Scientist: A tryptophan on a strand of the divalent-cation tolerance protein CutA marks the site facing this antibody Fv. Numbering is sequential along each chain.

Target: MSHDGPISVYIMCSALGEAQEIARALVEERLAACCNILGQAKSIYRWEGAVETGAEFPVVAKTMGHNFDALAARVKALHGFSVPAITAWPIVETTPEYGAWIEENCRAVS

Starting design: VH: QVQLVQSGAEVKKPGASVKVSCKGSGYTFTLSIMHWVRQAPGQRLEWIGEIYPKDGDTKYNQKFKGRVTLTVDISASTAYMELSSLRSEDTAVYYCARIPLSPRRPPALDIWGQGTLVTVSS VL: DVVMTQSPLSLPVTPGEPASISCRSSQSFNSFKEKSLFNWYLQKPGQSPQLLIYGVTNRYSGVPDRFSGSGSGTDFTLKISRVEAEDVGVYYCMQMVQIPHTFGQGTKVEIK

Predicted starting complex, target first:
């Protein structure tokens, strides 16, 4: 699914080092304009009939919607888990200058 | 309770085939990759191949290509390993083991079957 | 094929003493992804292998904290801070970075 316009991409990493490696690669390769590495999150989830608690390191990447597939593929290549949690939300409002900055600092439409 | 239960021991003659089953329970069978590993007497563990139950996609150790076939029956939550043209060197315990497909689980063989002894002798 | 070489192959230990097992790979594993595909298994006498350490350093659920893993590049280590009788068995390192996935020769830990 491709959104016309900027998106935020939420990526759950199992360790700070993983989050740092992924965030750097996405920015260096212009798959994202920037990434925020958030503080450690407590995750609560169901697995095989039980509710479990774990710790994760979220990364929020800002990019254009047309870059989602390439960004997700790159994250899968770097992420240690088989099915990394990667989700995106459209940026429905931002300031014109910030929106332009996102677009200028990631890959353009091919 | 998550478990993998394998079919019983087999005695085969050289040149025959064997089909070992591995039934999974306590988890969603299609949210995993089933691996097969064998261990000859006194030897290290040896990876045979893997199968993704959802679509049947397989990968094989080239050592066994042409002689091994991995299949699944999703409705029975059962994986099968068939090894043909058996030789005495194929005498081993054969294990199934899964890797869970989850954003919350690492790619590691976390649950193993009890093993199936296959003996190849004349 | 990636060759995994364990040392020692036999490790007699007095109960309560530490043990250290080395695994060397013929290929360097440096990225987080590659390290996530390196694991340790324990096969107790007469039992199937069981997952012990995943992703080089992480203890699997239910594994006592006397077990720890470390390493990078080509050199990986499993340590047991105080060996107990229940720790007897054969320890295997495994890589899943490349096909075929390969195991080390195994290190037999036994009480002397």
């Amino acid at each position: 699914m491709s959104h016309d316009g900027p998106i935020s991409v939420y990526i759950m990493c199992s360790a700070l080092g993983e989050a740092q490696e992924i965030a750097r690669a996405l920015v260096e390769e212009r798959l994202a304009a920037c990434c925020n590495i958030l503080g450690q999150a407590k995750s609560i989830y169901r697995w095989e009939g039980a509710v479990e608690t774990g710790a994760e390191f979220p990364v929020v990447a800002k990019t254009m919607g047309h870059n989602f597939d390439a960004l997700a593929a790159r994250v899968k290549a770097l992420h240690g888990f088989s099915v990394p949690a990667i989700t995106a939300w459209p940026i429905v409002e931002t300031t014109p200058e910030y929106g332009a900055w996102i677009e200028e600092n990631c890959r353009a439409v091919s | 309770q998550v478990q993998l239960v394998q079919s019983g021991a087999e005695v085969k003659k050289p040149g025959a085939s064997v089909k070992v089953s591995c039934k999974g329970s306590g988890y969603t069978f299609t949210l995993s990759i089933m691996h097969w590993v064998r261990q000859a007497p006194g030897q290290r563990l040896e990876w045979i191949g893997e199968i993704y139950p959802k679509d049947g996609d397989t990968k094989y150790n080239q050592k066994f290509k042409g002689r091994v076939t991995l299949t699944v029956d999703i409705s029975a939550s059962t994986a099968y390993m068939e090894l043909s043209s058996l030789r005495s060197e194929d005498t081993a315990v054969y294990y199934c083991a899964r890797i869970p497909l989850s954003p919350r689980r690492p790619p590691a063989l976390d649950i193993w079957g009890q093993g199936t002894l296959v003996t190849v002798s004349s | 094929d990636v060759v995994m070489t364990q040392s020692p192959l036999s490790l007699p230990v007095t109960p309560g003493e530490p043990a250290s097992i080395s695994c060397r790979s013929s290929q360097s594993f440096n990225s987080f992804k590659e390290k996530s595909l390196f694991n340790w298994y324990l096969q107790k006498p007469g039992q199937s292998p069981q997952l012990l350490i995943y992703g080089v350093t992480n203890r699997y659920s239910g594994v006592p904290d006397r077990f720890s893993g470390s390493g990078s590049g080509t050199d990986f280590t499993l340590k047991i801070s105080r060996v107990e009788a229940e720790d007897v068995g054969v320890y295997y390192c495994m890589q899943m970075v490349q096909i075929p996935h390969t195991f080390g020769q195994g290190t037999k830990v036994e009480i002397k």

How do they meet?

Colleague: All structures and binding outcomes here are computed, not measured. CDR-H3 rests against target Y45 and W47, while heavy R98, R104 and R105 form salt bridges with target E48, E56 and E52, respectively. CDR-L1 meets the target's helices and its loop around G80.

Scientist: Does heavy R105P improve or worsen binding?

Colleague: It greatly worsens predicted binding. The arginine lies against target W47 and pairs with E52; with proline, no reliable pose emerges. Losing the charge and constraining the backbone could both contribute.

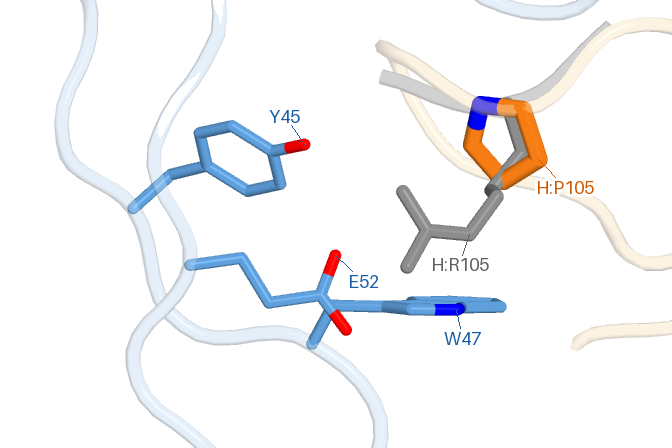
Heavy R105P, with the old side chain gray, the new one orange, and target Y45, W47 and E52 blue. The close-ups each come from a single predicted structure, whose polar contacts are dashed; the discussion ignores those that don't recur across predictions.

Scientist: Which way does heavy R104H/light S36M shift affinity?

Colleague: Upward, by prediction, making this the running best. Histidine keeps the contact with target Y45 but gives up the E56 salt bridge. Methionine trades a hydrogen bond to target G80's backbone for added packing against F81, and light K33 loses its bond to target H79. Neither mutation can take the credit alone.

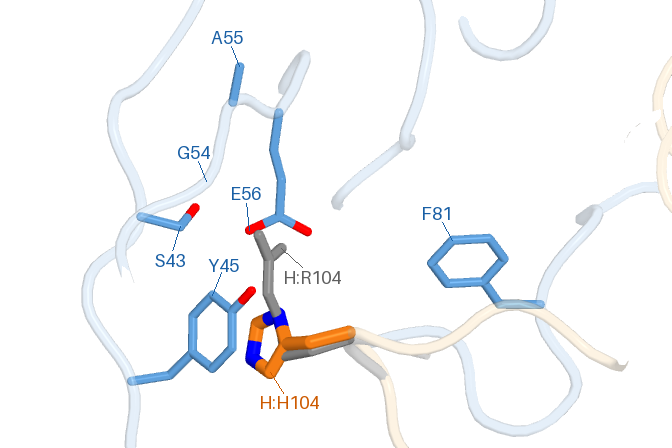
Heavy R104H near target Y45, E56 and F81.

Scientist: Does heavy P106E leave the target bound more firmly?

Colleague: No, less firmly in the model. Either residue only grazes target F81, and heavy H104 even gains a hydrogen bond to target E56, so the contacts don't explain it. Perhaps proline shapes the loop, or glutamate suits this acidic site poorly.

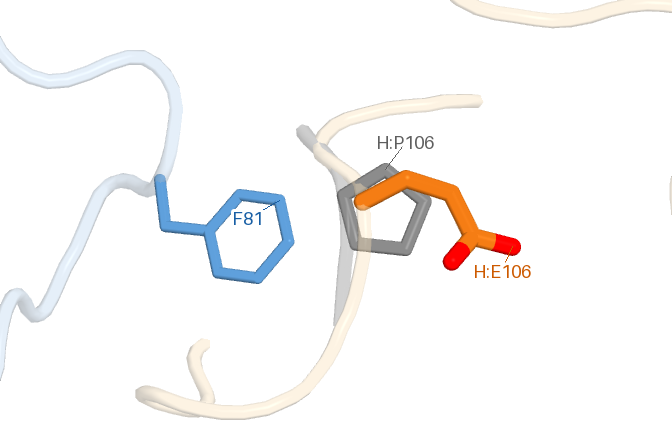
Heavy P106E beside target F81.

Scientist: Is complex formation favoured by heavy R105I with light F32P/M36S?

Colleague: It is predicted to be strongly disfavoured, and the candidate cannot be placed with confidence. Beforehand, heavy R105 pairs with target E52, light F32 touches target A15, E18 and G80, and light M36 meets target G80 and F81. The mutations' effects cannot be separated here.

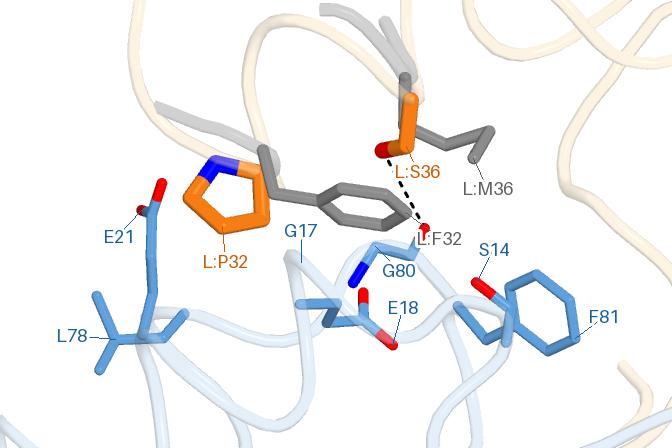
Light F32P/M36S near target E18, E21, G80 and F81.

Scientist: Does heavy S102L bind less well than the running best?

Colleague: Yes, far less well, as computed. Serine sits against target W47, whereas leucine yields no dependable complex. Its branched, nonpolar side chain may fit poorly there.

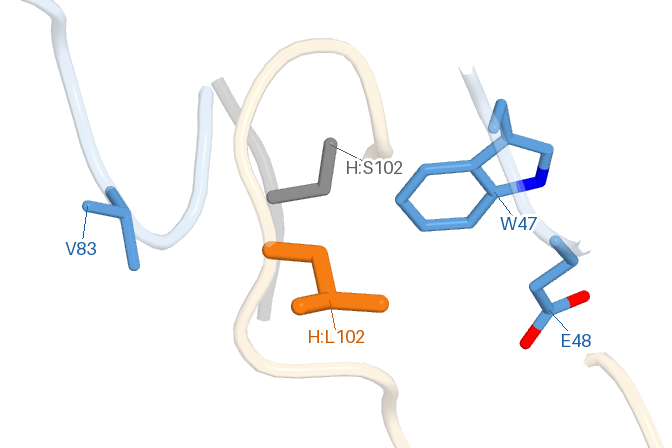
Heavy S102L near target W47, E48 and V83.

Scientist: Does heavy S102H improve or worsen binding?

Colleague: It improves predicted binding and joins the running best. Histidine retains target W47, adds Y45 and makes a backbone-to-backbone hydrogen bond with V83. Its flat, polar ring plausibly suits those aromatic neighbours. Heavy P103 also reaches target W47 and heavy H104 bonds to target E56, though some packing disappears elsewhere, including heavy R105's against target W47.

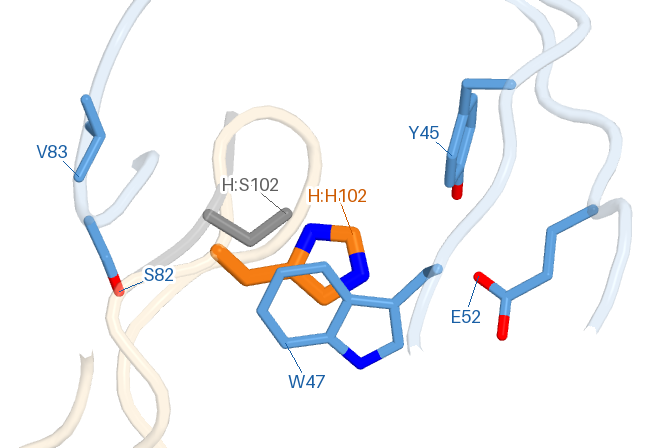
Heavy S102H near target Y45, W47 and V83.

Scientist: In which direction does light F38L move affinity?

Colleague: Neither; predicted affinity is about unchanged. Neither side chain keeps contact with the target, and the mutation is not retained.

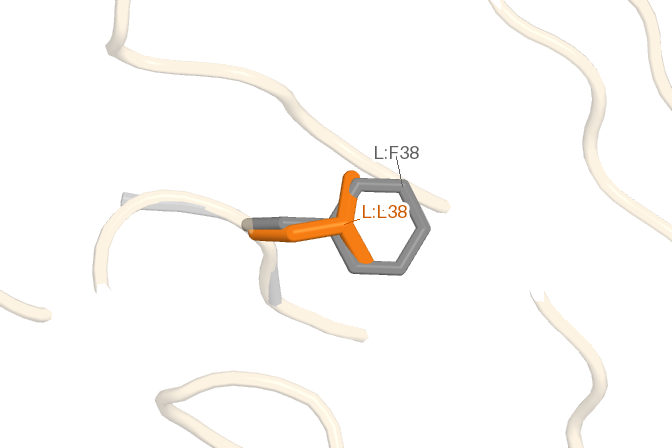
Light F38L, with no target residue close enough to draw.

Scientist: Is the target held more firmly with heavy L31R/light F32Y?

Colleague: No, about as firmly in the prediction, so the running best stands. Arginine reaches target W47, which leucine does not, while the light-chain ring shifts from target A15 to G17 and keeps E18. An added contact need not bring a gain.

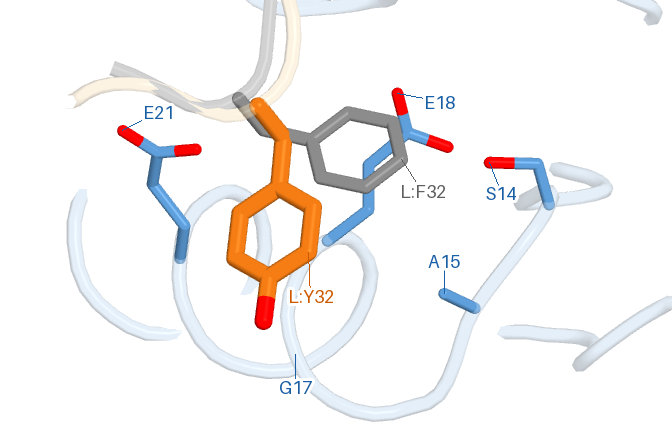
Light F32Y near target A15, G17 and E18.

Scientist: Does light F32Y/M96L favour or disfavour the complex?

Colleague: Neither, as modelled, and both are dropped. Tyrosine keeps phenylalanine's contacts with target A15 and E18 and adds a backbone hydrogen bond to E21, but heavy R105 loses one to target S82. Light position 96 has no lasting target contact either way.

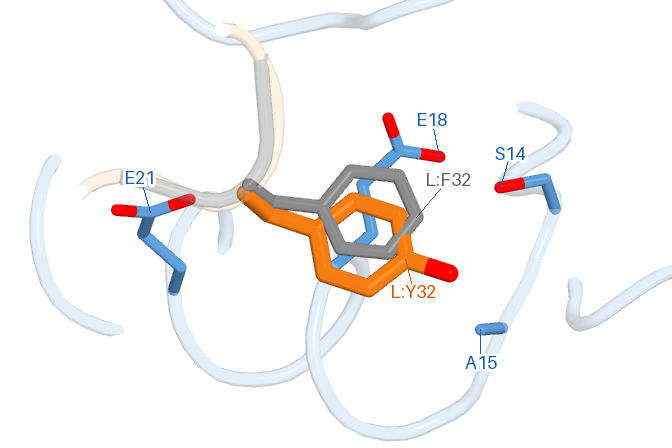
Light F32Y near target A15, E18 and E21.

Scientist: Does the heavy H102S/light F32P candidate bind less well?

Colleague: Yes, predicted binding is much poorer, with no convincing pose. It removes the heavy-chain ring against target Y45 and W47 and the light-chain ring against target A15 and E18. An earlier running best docks with that serine, which points to proline as the disruptive addition.

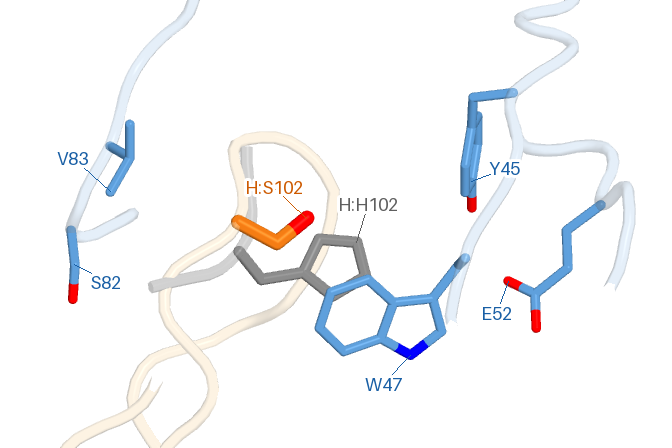
Heavy H102S near target Y45, W47 and V83.

Scientist: Is binding better or worse with heavy Y27N/H102F?

Colleague: Worse, by prediction. Asparagine loses tyrosine's contact with target E48. Phenylalanine still meets target Y45 and W47, but the backbone bond to V83 goes, as do heavy R105's bonds to target S82. A ring alone may be insufficient, though either mutation could be responsible.

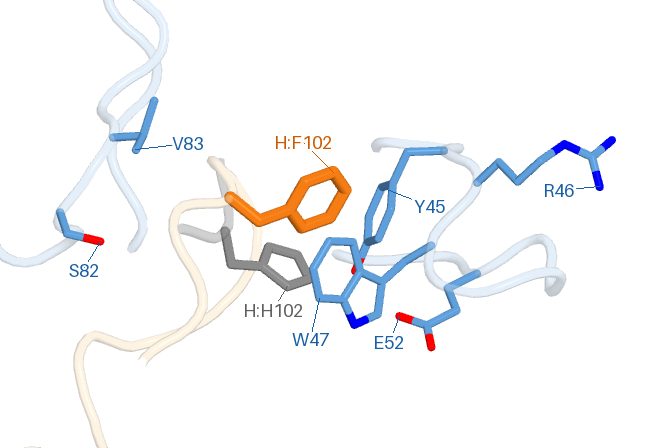
Heavy H102F near target Y45, W47, S82 and V83.

Scientist: Where does heavy H104R/light I99T take affinity?

Colleague: Downward, in the model. Arginine keeps target Y45, adds F81 and replaces the E56 hydrogen bond with a salt bridge, while light position 99 makes no persistent contact before or after. These contacts don't account for the drop.

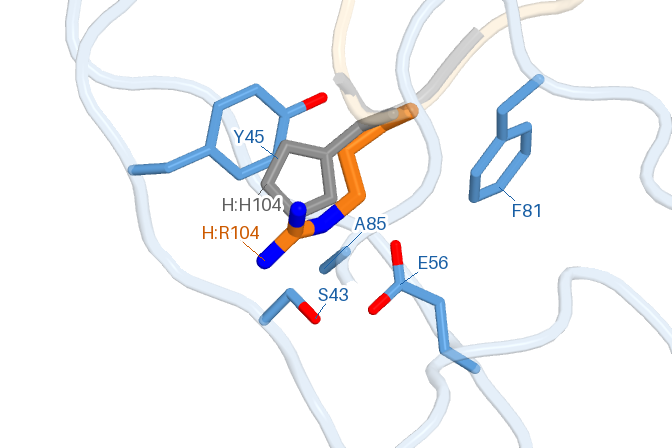
Heavy H104R near target Y45, E56 and F81.

Scientist: Does heavy L101W give a firmer hold than the running best?

Colleague: No, a weaker one is expected. Both residues rest against target V83, so the larger ring apparently adds bulk without finding another partner.

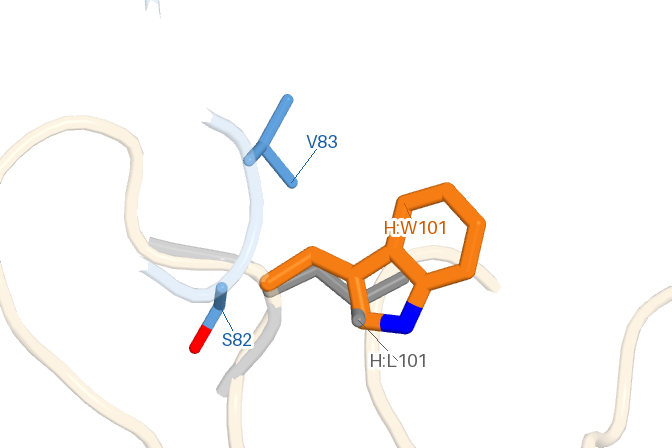
Heavy L101W beside target S82 and V83.

Scientist: Is the complex favoured by heavy H102S/R105P with light F38L?

Colleague: It is heavily disfavoured in the prediction, leaving no trustworthy arrangement. The candidate loses the ring against target Y45 and W47 and the charge facing E52. Proline also lacks a backbone NH, which might matter for bonding to target S82. Light F38L looks neutral alone, implicating the heavy mutations.

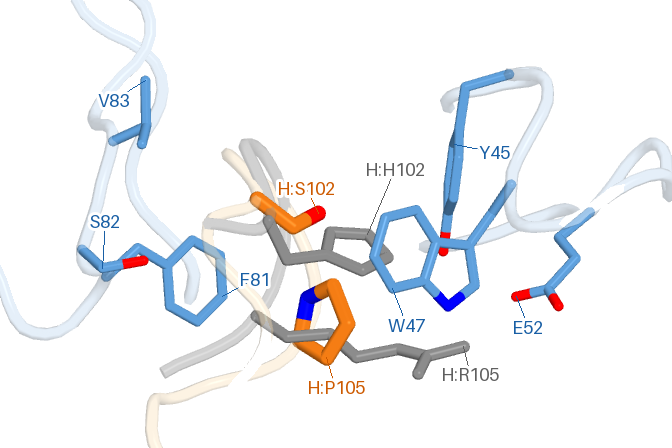
Heavy H102S/R105P near target Y45, W47, E52 and S82.

Scientist: Does heavy Y52D with light F32Y/M36S bind less well?

Colleague: No, it is predicted to bind better, and all three are kept. Heavy position 52 has no stable target contact with either residue. Light Y32 meets target G17 and E18 in place of A15 and E18, and light S36 touches target G80 as methionine does. The contacts offer no clear explanation.

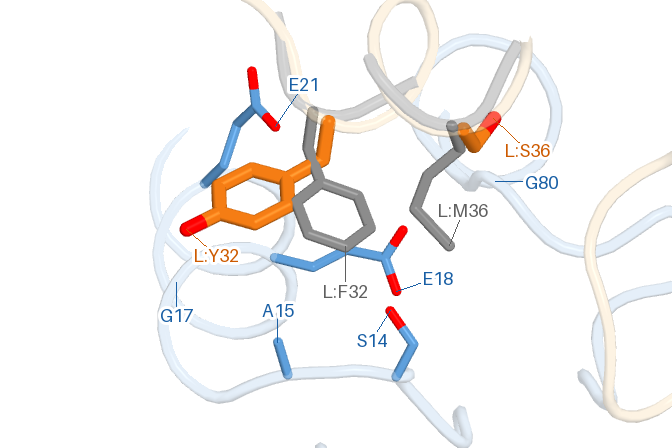
Light F32Y/M36S near target G17, E18 and G80.

Scientist: Which design is best overall?

Colleague: That one, carrying heavy Y52D/S102H/R104H and light F32Y, with light S36 restored. Its predicted binding is far better than the start's, and its modelled interface is moderately confident.

Final design: VH: QVQLVQSGAEVKKPGASVKVSCKGSGYTFTLSIMHWVRQAPGQRLEWIGEIDPKDGDTKYNQKFKGRVTLTVDISASTAYMELSSLRSEDTAVYYCARIPLHPHRPPALDIWGQGTLVTVSS VL: DVVMTQSPLSLPVTPGEPASISCRSSQSFNSYKEKSLFNWYLQKPGQSPQLLIYGVTNRYSGVPDRFSGSGSGTDFTLKISRVEAEDVGVYYCMQMVQIPHTFGQGTKVEIK

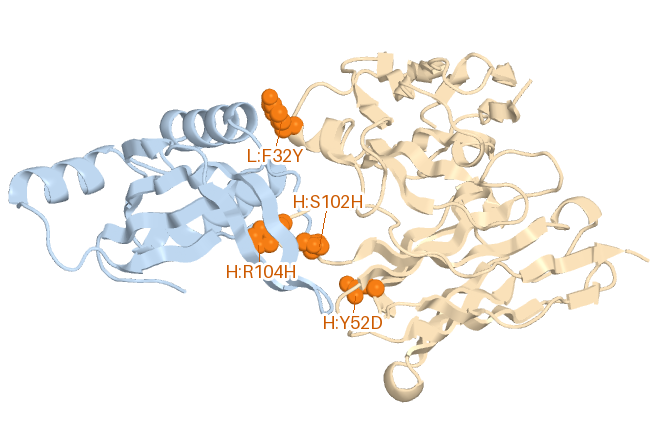
The final complex, with the target pale blue, the binder pale orange and side chains differing from the start as orange spheres.

Scientist: What does this target want from a binder?

Colleague: The predictions favour histidine at heavy 102 against target Y45 and W47 and, less certainly, at heavy 104 beside target Y45 and E56. Heavy R98 and R105 supply positive charges for target E48 and E52. Heavy P100, P103 and P106 cover target W47 and F81, while CDR-H3's backbone bonds to target S82 and V83.

On the light chain, they favour an aromatic ring at 32 against target E18 and accommodate serine or methionine at 36 beside target G80, with light K33 bonding to the backbone of target K76 and H79.

They argue against heavy R105P, S102L, P106E and L101W, and against light F32P, although that mutation appears only in combinations.